# Antibody variants against a helical site on MJ0123

This site on MJ0123, an uncharacterized protein from Methanocaldococcus jannaschii, posed a problem of mixed chemistry. Its last helix exposed leucines and isoleucines among charged side chains, beside a lysine-bearing loop and a small aromatic patch. A binder had to cover the greasy surfaces while leaving the polar groups either a partner or access to water.

Target sequence: MKINENKKDIKDIVNEILISLNINESINIEIKPMKQKIASFSFKTKTLRLNKYVVENFDEELLHYIILHELIHFKIKSINHGIKFENELRNYFSKNECDEIELKIIQKLI

Starting antibody Fv: VH: QVQLQESGPGLVKPSQTLSLTCSFSGFSLDDPDIAVGWIRQPSGKGLEWLAHILGEDPTLYNPSLKSRLTISKDTSKNQVSLKITSVTAADTAVYFCARADLREVGKVSWGQGTLVTVSS VL: DIQMTQSTSSLSASVGDRVTITCRASQSVGRLVNWYQQKPGKAVKLLIYWASNLQSGVPSRFSGSGSGTDYTLTISSLQQEDFATYFCQQTKGDPVTFGQGTKLEIK

Predicted structure:
């Protein structure tokens, strides 16, 4: 059973993204059943929360995108999806790639 | 308050193109996190997902029907449209539109449905 | 495609009964299963999302459970307004797919 490999992949994914975004601050990572959100970031507690069923069932590409999205908000200290957010996201994914990933995410939420 | 309502032709002849419109209120497709999709239910049968559209232009289609489907939106009119080409009796169904949210689970709202009959 | 099978197409029950409706997936769907209620001439209503989460505004007599390939919807004490058709849906695989439905009738 490779459950340990999946858990390791999440922490590895988060660490890789923190490094690539040049985030030097420590953050907390919580994986829990969440009724309404797929992920969230708390600025107050510096906590990245990931929905347990998202971690277990979404492909690594989708997980990478979801985590990156939350950590960009932390890096720029803003919940807004303006120019700063877009500039950071485009360092990782083209517009077409973002579109494809988001269509796959919404498919799992309908 | 989120509301969606489907409208369509009621009756369509075989080989023609079926056009459906979803008119909605309480949200906007200017929101990049919102999607609108189409589901159908043939008489006495289960539900079948057809397509959804997100943000500006990205669309996803049921692979078995992709060659016949086109989904599009008019954000200024709060409308989403679906076209199905070359219809047959198998396309007779109640057609529903529905709203979903990219960031949230369980936040799906459906319209009342509209019946389309394909008959010669 | 992942197929969702509701082995019972119709059930008869009385007001006050406990009712269980089952759904089986052709492969594991990781609890990404929703339950919908459909009444004639009415919009389809989400009851349960991701196996066991009760949708806001849905009465607590409805509950869901399951894992892997096997999922159930339970109505603990059937009410007059609960006579309807119930569908399961999986969202793990592409495309999303629905069960054929189980019609719950008064007897």
């Amino acid at each position: 059973m490779k459950i340990n490999e999946n858990k390791k992949d999440i922490k590895d994914i988060v660490n890789e993204i923190l490094i690539s975004l040049n985030i030097n601050e420590s953050i907390n990572i919580e994986i829990k059943p969440m009724k309404q959100k797929i992920a969230s970031f708390s600025f107050k507690t510096k906590t990245l929360r990931l929905n347990k069923y998202v971690v277990e069932n979404f492909d690594e590409e989708l997980l990478h995108y979801i985590i990156l999205h939350e950590l960009i908000h932390f890096k720029i200290k803003s919940i807004n999806h303006g120019i700063k957010f877009e500039n950071e996201l485009r360092n990782y994914f083209s517009k077409n790639e973002c579109d494809e990933i988001e269509l796959k995410i919404i498919q799992k939420l309908i | 308050q989120v509301q969606l309502q489907e409208s369509g032709p009621g009756l369509v002849k075989p080989s023609q193109t079926l056009s459906l419109t979803c008119s909605f209120s309480g949200f906007s497709l200017d929101d990049p996190d919102i999607a609108v999709g189409w589901i159908r239910q043939p008489s006495g049968k289960g539900l079948e997902w057809l397509a959804h559209i997100l943000g500006e232009d990205p669309t996803l289609y049921n692979p078995s029907l992709k060659s016949r489907l086109t989904i599009s939106k008019d954000t200024s009119k709060n409308q989403v449209s679906l076209k199905i080409t070359s219809v047959t009796a198998a396309d007779t169904a109640v057609y529903f539109c529905a709203r979903a949210d990219l960031r949230e689970v369980g936040k799906v709202s459906w319209g009342q449905g509209t019946l389309v009959t394909v008959s010669s | 495609d992942i197929q969702m099978t509701q082995s019972t197409s119709s059930l008869s029950a009385s007001v006050g009964d406990r009712v269980t409706i089952t759904c089986r997936a052709s492969q594991s769907v990781g609890r990404l299963v929703n339950w919908y209620q459909q009444k004639p001439g009415k919009a389809v209503k989400l009851l349960i999302y991701w196996a066991s989460n009760l949708q806001s505004g849905v009465p607590s007599r409805f509950s869901g459970s399951g894992s892997g390939t096997d999922y159930t919807l339970t109505i603990s004490s059937l009410q007059q307004e609960d006579f309807a058709t119930y569908f399961c849906q999986q969202t793990k695989g592409d495309p999303v797919t629905f069960g054929q439905g189980t019609k719950l009738e008064i007897k």

All structures and binding changes came from computation, with nothing measured at the bench. Residues are numbered sequentially along each chain, not by an antibody scheme. Antibody residues are marked heavy or light, and all others belong to the target. Each mutant was made from and compared with the reference, the best design up to that point.

## Heavy Pro58Gly/Lys107Glu and light Arg31Gln

Combining heavy Pro58Gly/Lys107Glu with light Arg31Gln was predicted to be very harmful, and the reference stood. Heavy Pro58 in CDR-H2 had rested against Asp99 and Leu103, and light Arg31 in CDR-L1 against Tyr53, but their replacements only grazed those partners. Heavy Glu107 brushed Gln36, while heavy Arg103, also in CDR-H3, lost its hydrogen bonds to Ile38 and His69. With losses spread over several loops, no single edit could be blamed.

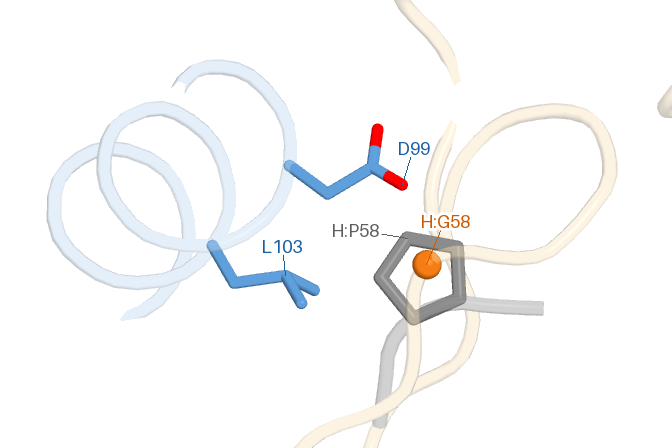
Heavy Pro58Gly near Asp99 and Leu103, with the old side chain gray, the new one orange and target residues blue. These views use one predicted model apiece and draw its polar contacts as dashes; some don't hold up in repeat predictions, and the text doesn't count them.

## Heavy Leu54Asn/Val105Asn

Heavy Leu54Asn/Val105Asn was predicted to diminish binding sharply and was dropped. Heavy Leu54 had lain against Glu102 and Leu103 on the last helix, and heavy Val105 had shared a backbone hydrogen bond with Gln36 in the loop. The mutant could not be placed reliably, so its contacts were unknown. Trading hydrocarbon for amides, which are costly to remove from water, may have hurt at either position.

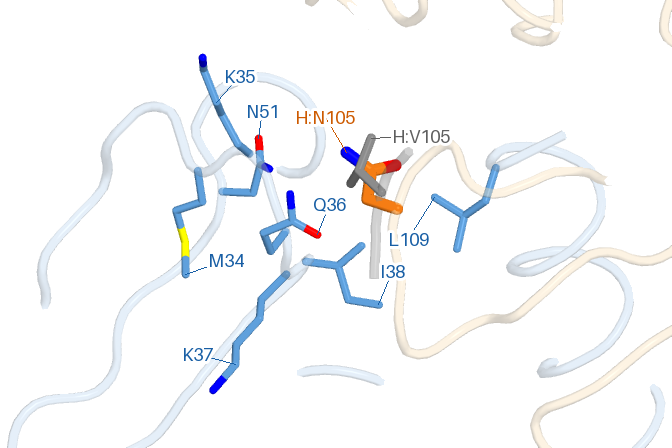
Heavy Val105Asn beside target residues Met34 to Ile38, Asn51 and Leu109.

## Heavy Glu104Ser and light Trp50Ser

The mutant carrying heavy Glu104Ser and light Trp50Ser was set aside, its edits predicted to be strongly harmful. Heavy Glu104 had touched Gln36 and formed a salt bridge with Lys37. Light Trp50 in CDR-L2 had spanned Tyr53, Val54, Phe58 and Leu109. No trustworthy pose emerged, but serine offers neither a charge nor a broad ring and probably could fill neither role.

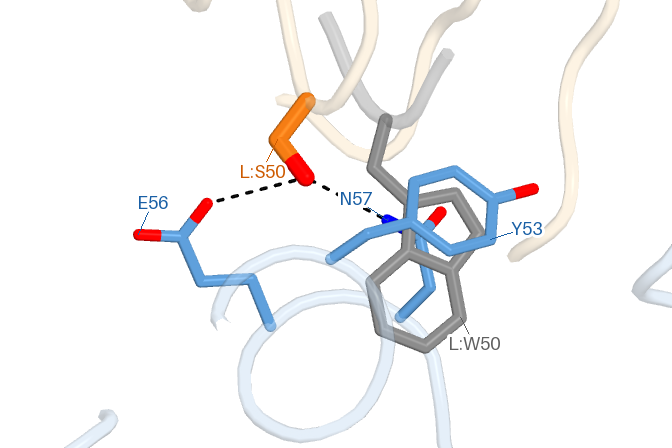
Light Trp50Ser with target Tyr53, Glu56 and Asn57, the old binder laid onto the new pose.

## Light Asn53Gln

Light Asn53Gln was predicted to diminish binding greatly and was not kept. The CDR-L2 asparagine had only skimmed Lys35, whereas the longer glutamine lay against Tyr53 and hydrogen-bonded to it. Contacts appeared around Ile110, but heavy Trp49 and heavy Leu60 left Gln107, and heavy Ala100 left Ile106. The local gain may have come at the price of a shifted fit along the helix.

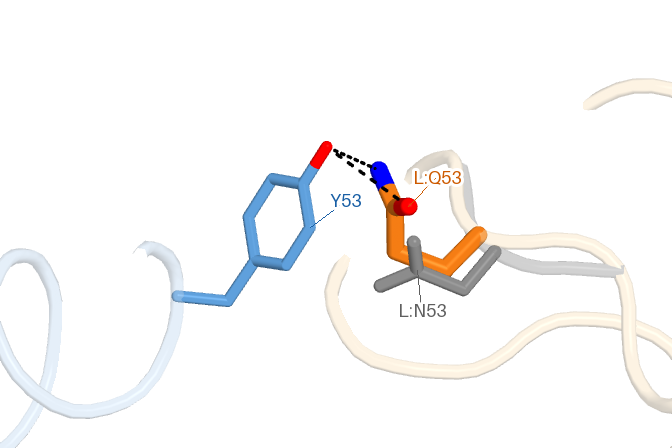
Light Asn53Gln next to target Tyr53, with the old binder superimposed on the new pose.

## Heavy Arg103Glu

The charge reversal heavy Arg103Glu was predicted to be harmful, leaving the reference unchanged. The arginine had paired its backbone with that of Ile38 and leaned on His69, to which it also hydrogen-bonded. Glutamate made only glancing contacts in this region. Its shorter, acidic side chain was probably a poor match for a spot close to Glu102.

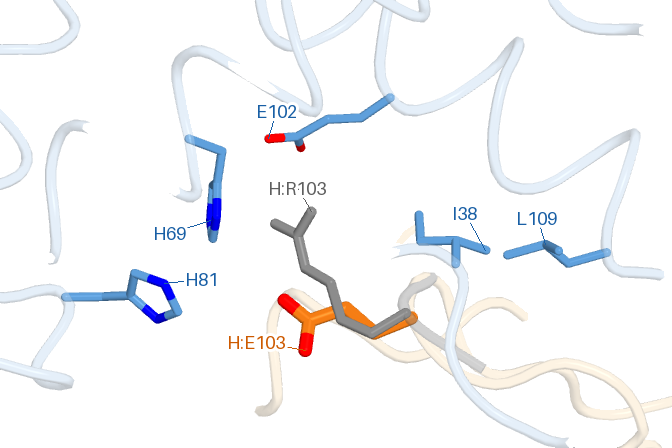
Heavy Arg103Glu among target Ile38, His69, His81, Glu102 and Leu109.

## Light Val96Trp

Light Val96Trp was predicted to be severely harmful and was discarded. The valine in CDR-L3 had fitted against Gln107 and Ile110 at the target's C-terminus. With tryptophan, the complex had no dependable arrangement, plausibly because the ring was too large for the space.

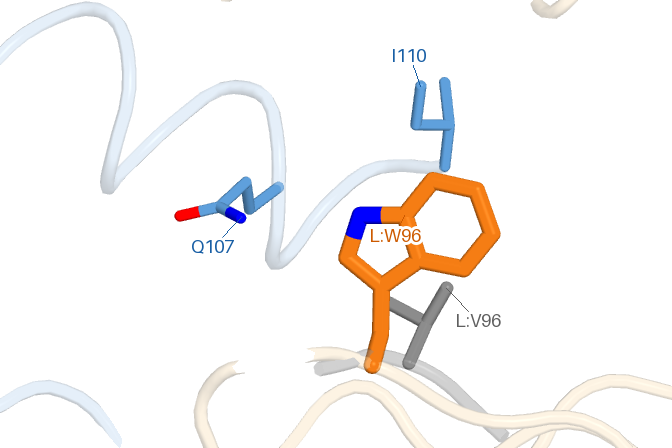
Light Val96Trp beside target Gln107 and Ile110.

## Heavy Asp101His

Heavy Asp101His was predicted to boost binding, and this mutant became the reference. Old and new residues alike made only marginal contact with Ile106 and Leu109, and heavy Glu104 slipped off Gln36, so the contacts did not explain the gain. One possibility was that removing a negative charge beside hydrophobic surface made that surface cheaper to bury.

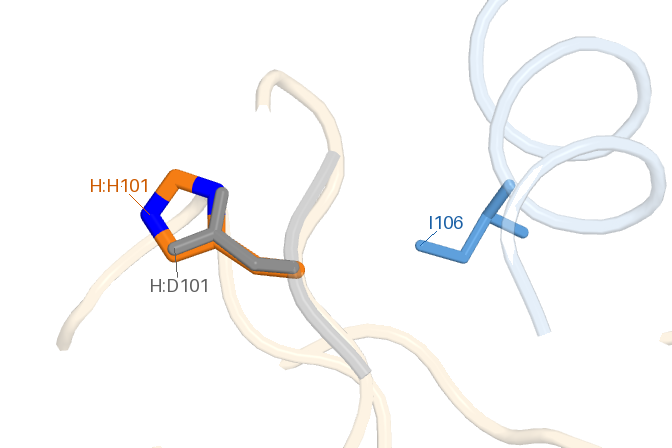
Heavy Asp101His near target Ile106.

## Light Asp94Thr

Light Asp94Thr was predicted to be harmless, with binding about unchanged, and was not carried forward. Threonine in CDR-L3 settled against Gln107, which aspartate had scarcely reached. Elsewhere, heavy Arg103 moved a salt bridge from Glu102 to Glu70, and heavy Glu104 lost its bridge to Lys37. Gains and losses may simply have cancelled.

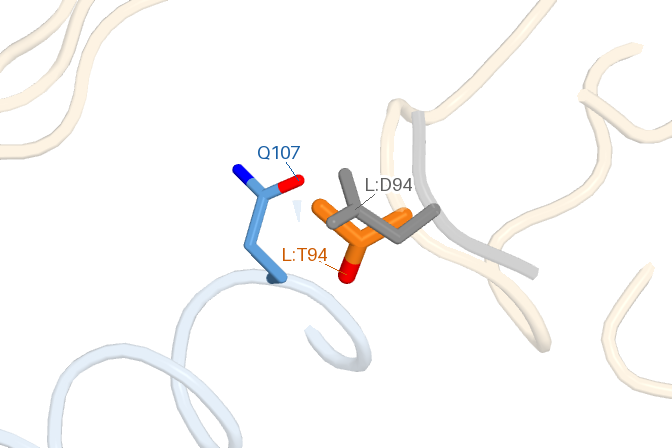
Light Asp94Thr beside target Gln107.

## Heavy Thr59Ile/Val108Ala and light Lys92Tyr

Together, heavy Thr59Ile/Val108Ala and light Lys92Tyr were predicted to diminish binding slightly, so the reference held. Heavy position 59 stayed at the fringe of Leu103, while shrinking heavy Val108 removed its contact with Ile110. Light Tyr92 lay against Asn57 in place of the lysine's hydrogen bond and kept the backbone bond to Lys108. Thinner coverage of Ile110, which heavy Trp49 also left, was a plausible cost, though the edits were not separated.

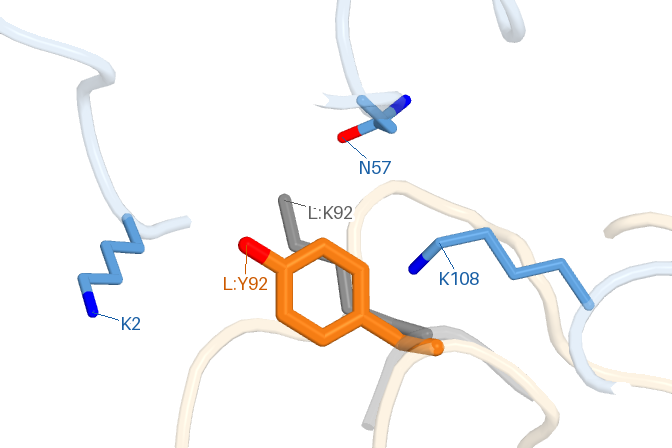
Light Lys92Tyr with target Lys2, Asn57 and Lys108.

## Heavy Arg103Met

Heavy Arg103Met was predicted to be very harmful and was rejected. Methionine preserved the backbone bond to Ile38 and nestled against Ile38 and His69. It gave up the hydrogen bond to His69 and the salt bridge that arginine made with Glu102 in this reference. Taken with the glutamate mutant, this suggested that the position needed a long, positively charged hydrogen-bond donor.

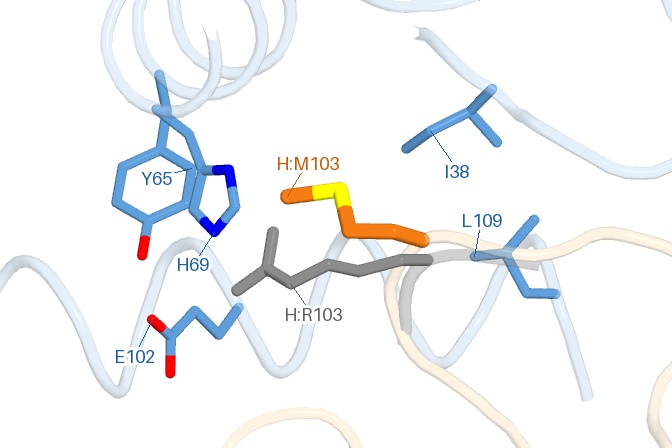
Heavy Arg103Met among target Ile38, Tyr65, His69, Glu102 and Leu109.

## Light Lys92Tyr/Asp94Ser

Light Lys92Tyr/Asp94Ser was predicted to be slightly helpful, and both edits entered the reference. The tyrosine again exchanged a hydrogen bond to Asn57 for surface contact, with its backbone still bonded to Lys108. Light Ser94 hydrogen-bonded to Gln107, which the aspartate had hardly engaged. A small hydroxyl may have suited that amide, but neither edit was tested alone.

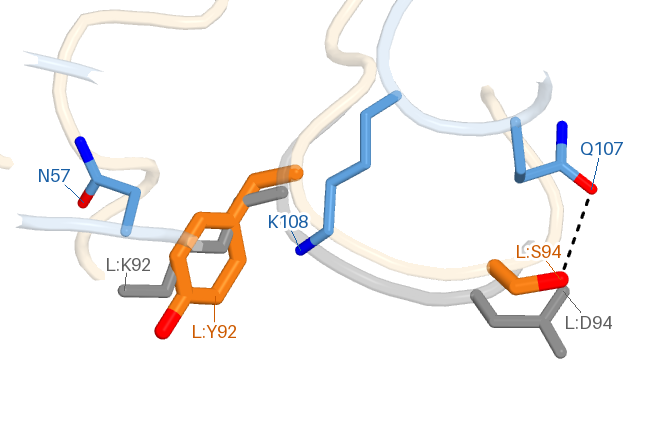
Light Lys92Tyr/Asp94Ser with target Asn57, Gln107 and Lys108.

## Heavy Asp30Ser/Pro58Ala/Lys107Glu

Heavy Asp30Ser/Pro58Ala/Lys107Glu was predicted to boost binding and was adopted in full. Heavy Ala58 kept the contacts with Asp99 and Leu103 that glycine had nearly lost, while heavy Ser30 and heavy Glu107 had no lasting contact with the target. Heavy Asp57 gained a salt bridge to Lys95, although it also approached the like-charged Asp99, and some contact with Ile106 was lost.

Alanine may have let CDR-H2 adjust while still presenting a methyl group to the helix, but the credit could not be divided. Heavy Lys107Glu had now appeared in both a losing and a winning mutant, so its own effect remained unclear.

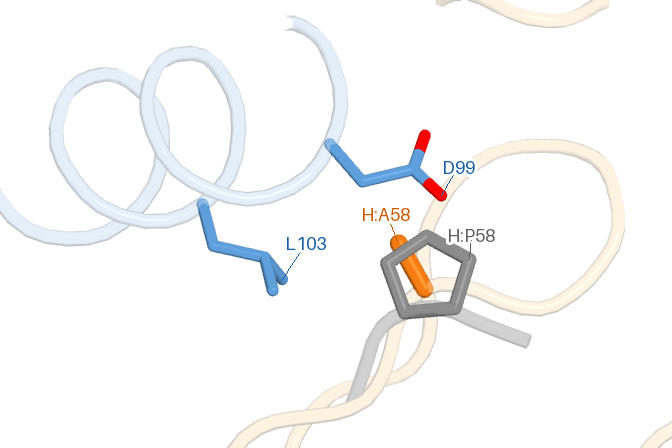
Heavy Pro58Ala beside target Asp99 and Leu103.

## Heavy Val105Pro/Val108Pro

The pair heavy Val105Pro/Val108Pro was predicted to be helpful and gave a new reference. Heavy Pro105, which has no backbone NH, gave up the valine's hydrogen bond with Gln36 and rested against Lys37 and Leu109 instead. Heavy Pro108 touched Ile110 more faintly than valine had. Heavy Leu54 and heavy Leu102 regained Ile106, and heavy Trp49 regained Ile110, though other helix contacts lapsed. Because proline restricts the backbone, one or both edits may have held CDR-H3 in a suitable shape.

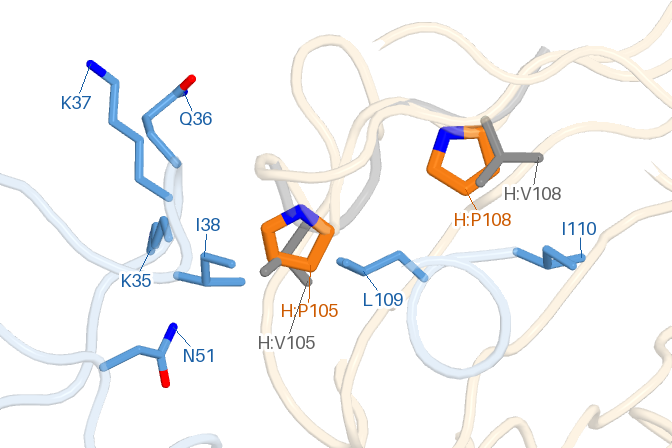
Heavy Val105Pro/Val108Pro with target Lys35 to Ile38, Asn51, Leu109 and Ile110.

## Heavy Leu60Asn/Pro105Asp

Heavy Leu60Asn/Pro105Asp was predicted to diminish binding steeply and went no further. Heavy Asp105 hydrogen-bonded along the backbone of Gln36, Lys37 and Ile38, but heavy Arg103 lost its own bond to Ile38. Heavy Asn60 retained only a trace of the leucine's contact with Gln107. The new polar bonds may have displaced a more valuable one, or the weaker helix contact may have outweighed them.

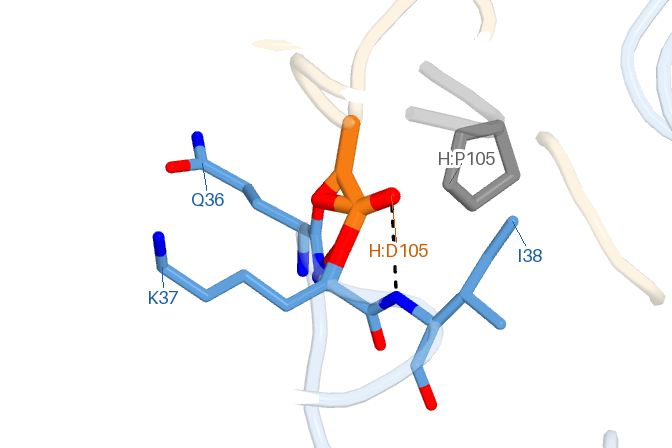
Heavy Pro105Asp with target Gln36, Lys37 and Ile38, the old binder overlaid on the new pose.

## Heavy Pro105Val and light Arg31Thr

Pairing heavy Pro105Val with light Arg31Thr was predicted to be harmful, and neither edit was retained. The valine recovered its backbone bond with Gln36 and touched Lys35 and Ile38, but lacked the proline's contacts with Lys37 and Leu109. Light Thr31 hydrogen-bonded to Asn57 instead of lying against Tyr53, while light Gly30 lost its bond to Asn57. Either exchange could have accounted for the decline.

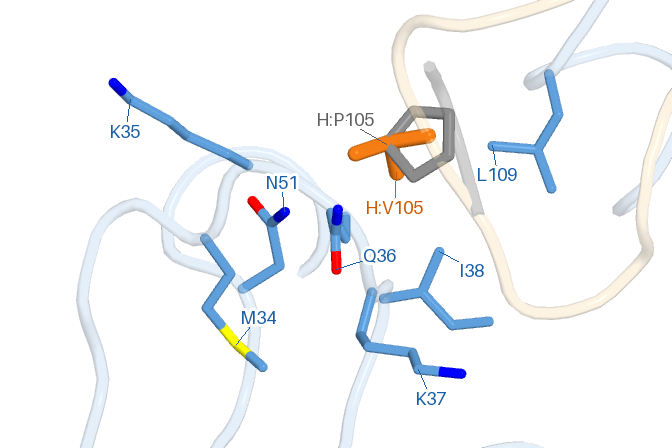
Heavy Pro105Val beside target Met34 to Ile38, Asn51 and Leu109.

## Heavy Leu102His

Heavy Leu102His was predicted to diminish binding, so leucine stayed. Histidine met the same Glu102, Ile105 and Ile106 and added a hydrogen bond to the glutamate, which also gained a salt bridge with heavy Arg103. However, heavy Ala100 left Ile110, and light Leu32 left Lys108. A flat, polar ring probably matched the isoleucines less well than leucine did.

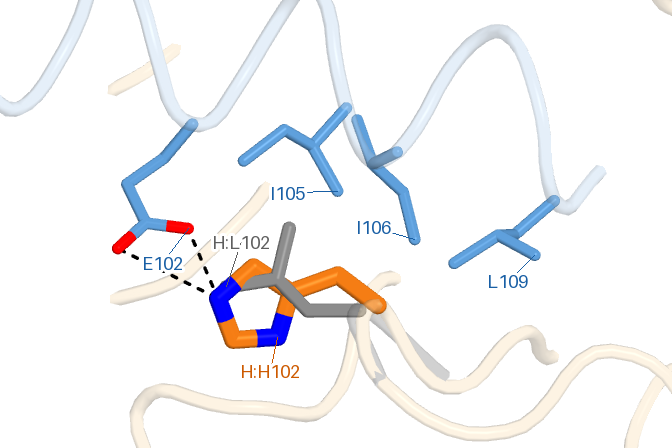
Heavy Leu102His among target Glu102, Ile105, Ile106 and Leu109.

## Heavy Ala58Trp and light Trp50His

Heavy Ala58Trp with light Trp50His was predicted to be highly harmful, and the reference remained. The alanine had sat against Asp99 and Leu103, and the original tryptophan had linked the aromatic patch to Leu109. The mutant's placement was too uncertain to assign contacts. Crowding at the first position and lost hydrophobic coverage at the second were both plausible causes.

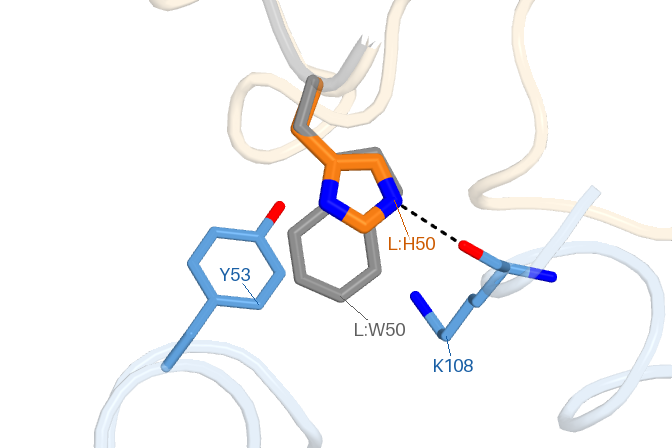
Light Trp50His with target Tyr53 and Lys108, the old binder laid onto the new pose.

## The best design and what the predictions favored

The best design carried heavy Asp30Ser/Pro58Ala/Asp101His/Val105Pro/Lys107Glu/Val108Pro and light Lys92Tyr/Asp94Ser. Together these edits were predicted to boost binding greatly over the start, and the interface was modelled with confidence.

Final sequence: VH: QVQLQESGPGLVKPSQTLSLTCSFSGFSLSDPDIAVGWIRQPSGKGLEWLAHILGEDATLYNPSLKSRLTISKDTSKNQVSLKITSVTAADTAVYFCARAHLREPGEPSWGQGTLVTVSS VL: DIQMTQSTSSLSASVGDRVTITCRASQSVGRLVNWYQQKPGKAVKLLIYWASNLQSGVPSRFSGSGSGTDYTLTISSLQQEDFATYFCQQTYGSPVTFGQGTKLEIK

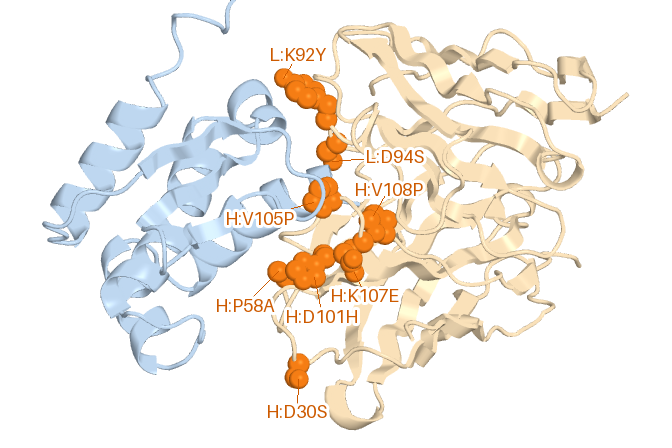
The whole final complex, with the target pale blue, the binder pale orange and side chains that differ from the start as orange spheres.

Along the target's last helix and C-terminus, the predictions favored aliphatic side chains of moderate size: heavy Leu102 against Ile105 and Ile106, and light Val96 against Gln107 and Ile110. Heavy Leu54, heavy Ala58 and heavy Leu60 extended that surface, and light Trp50 covered the aromatic patch with a large ring, although support for these came only from combined edits.

The clearest polar preference was for heavy Arg103, bonded to Ile38 and His69, and histidine was favored over aspartate at heavy position 101. Prolines at heavy positions 105 and 108 were favored as a pair, as were, more slightly, light Tyr92 and light Ser94.

The predictions argued against bulk at light position 96, a longer amide at light position 53, an acidic or nonpolar residue at heavy position 103, and polar replacements at the main hydrophobic contacts. Added hydrogen bonds were a poor guide on their own, since several mutants gained them, lost contacts elsewhere and were predicted to bind less well.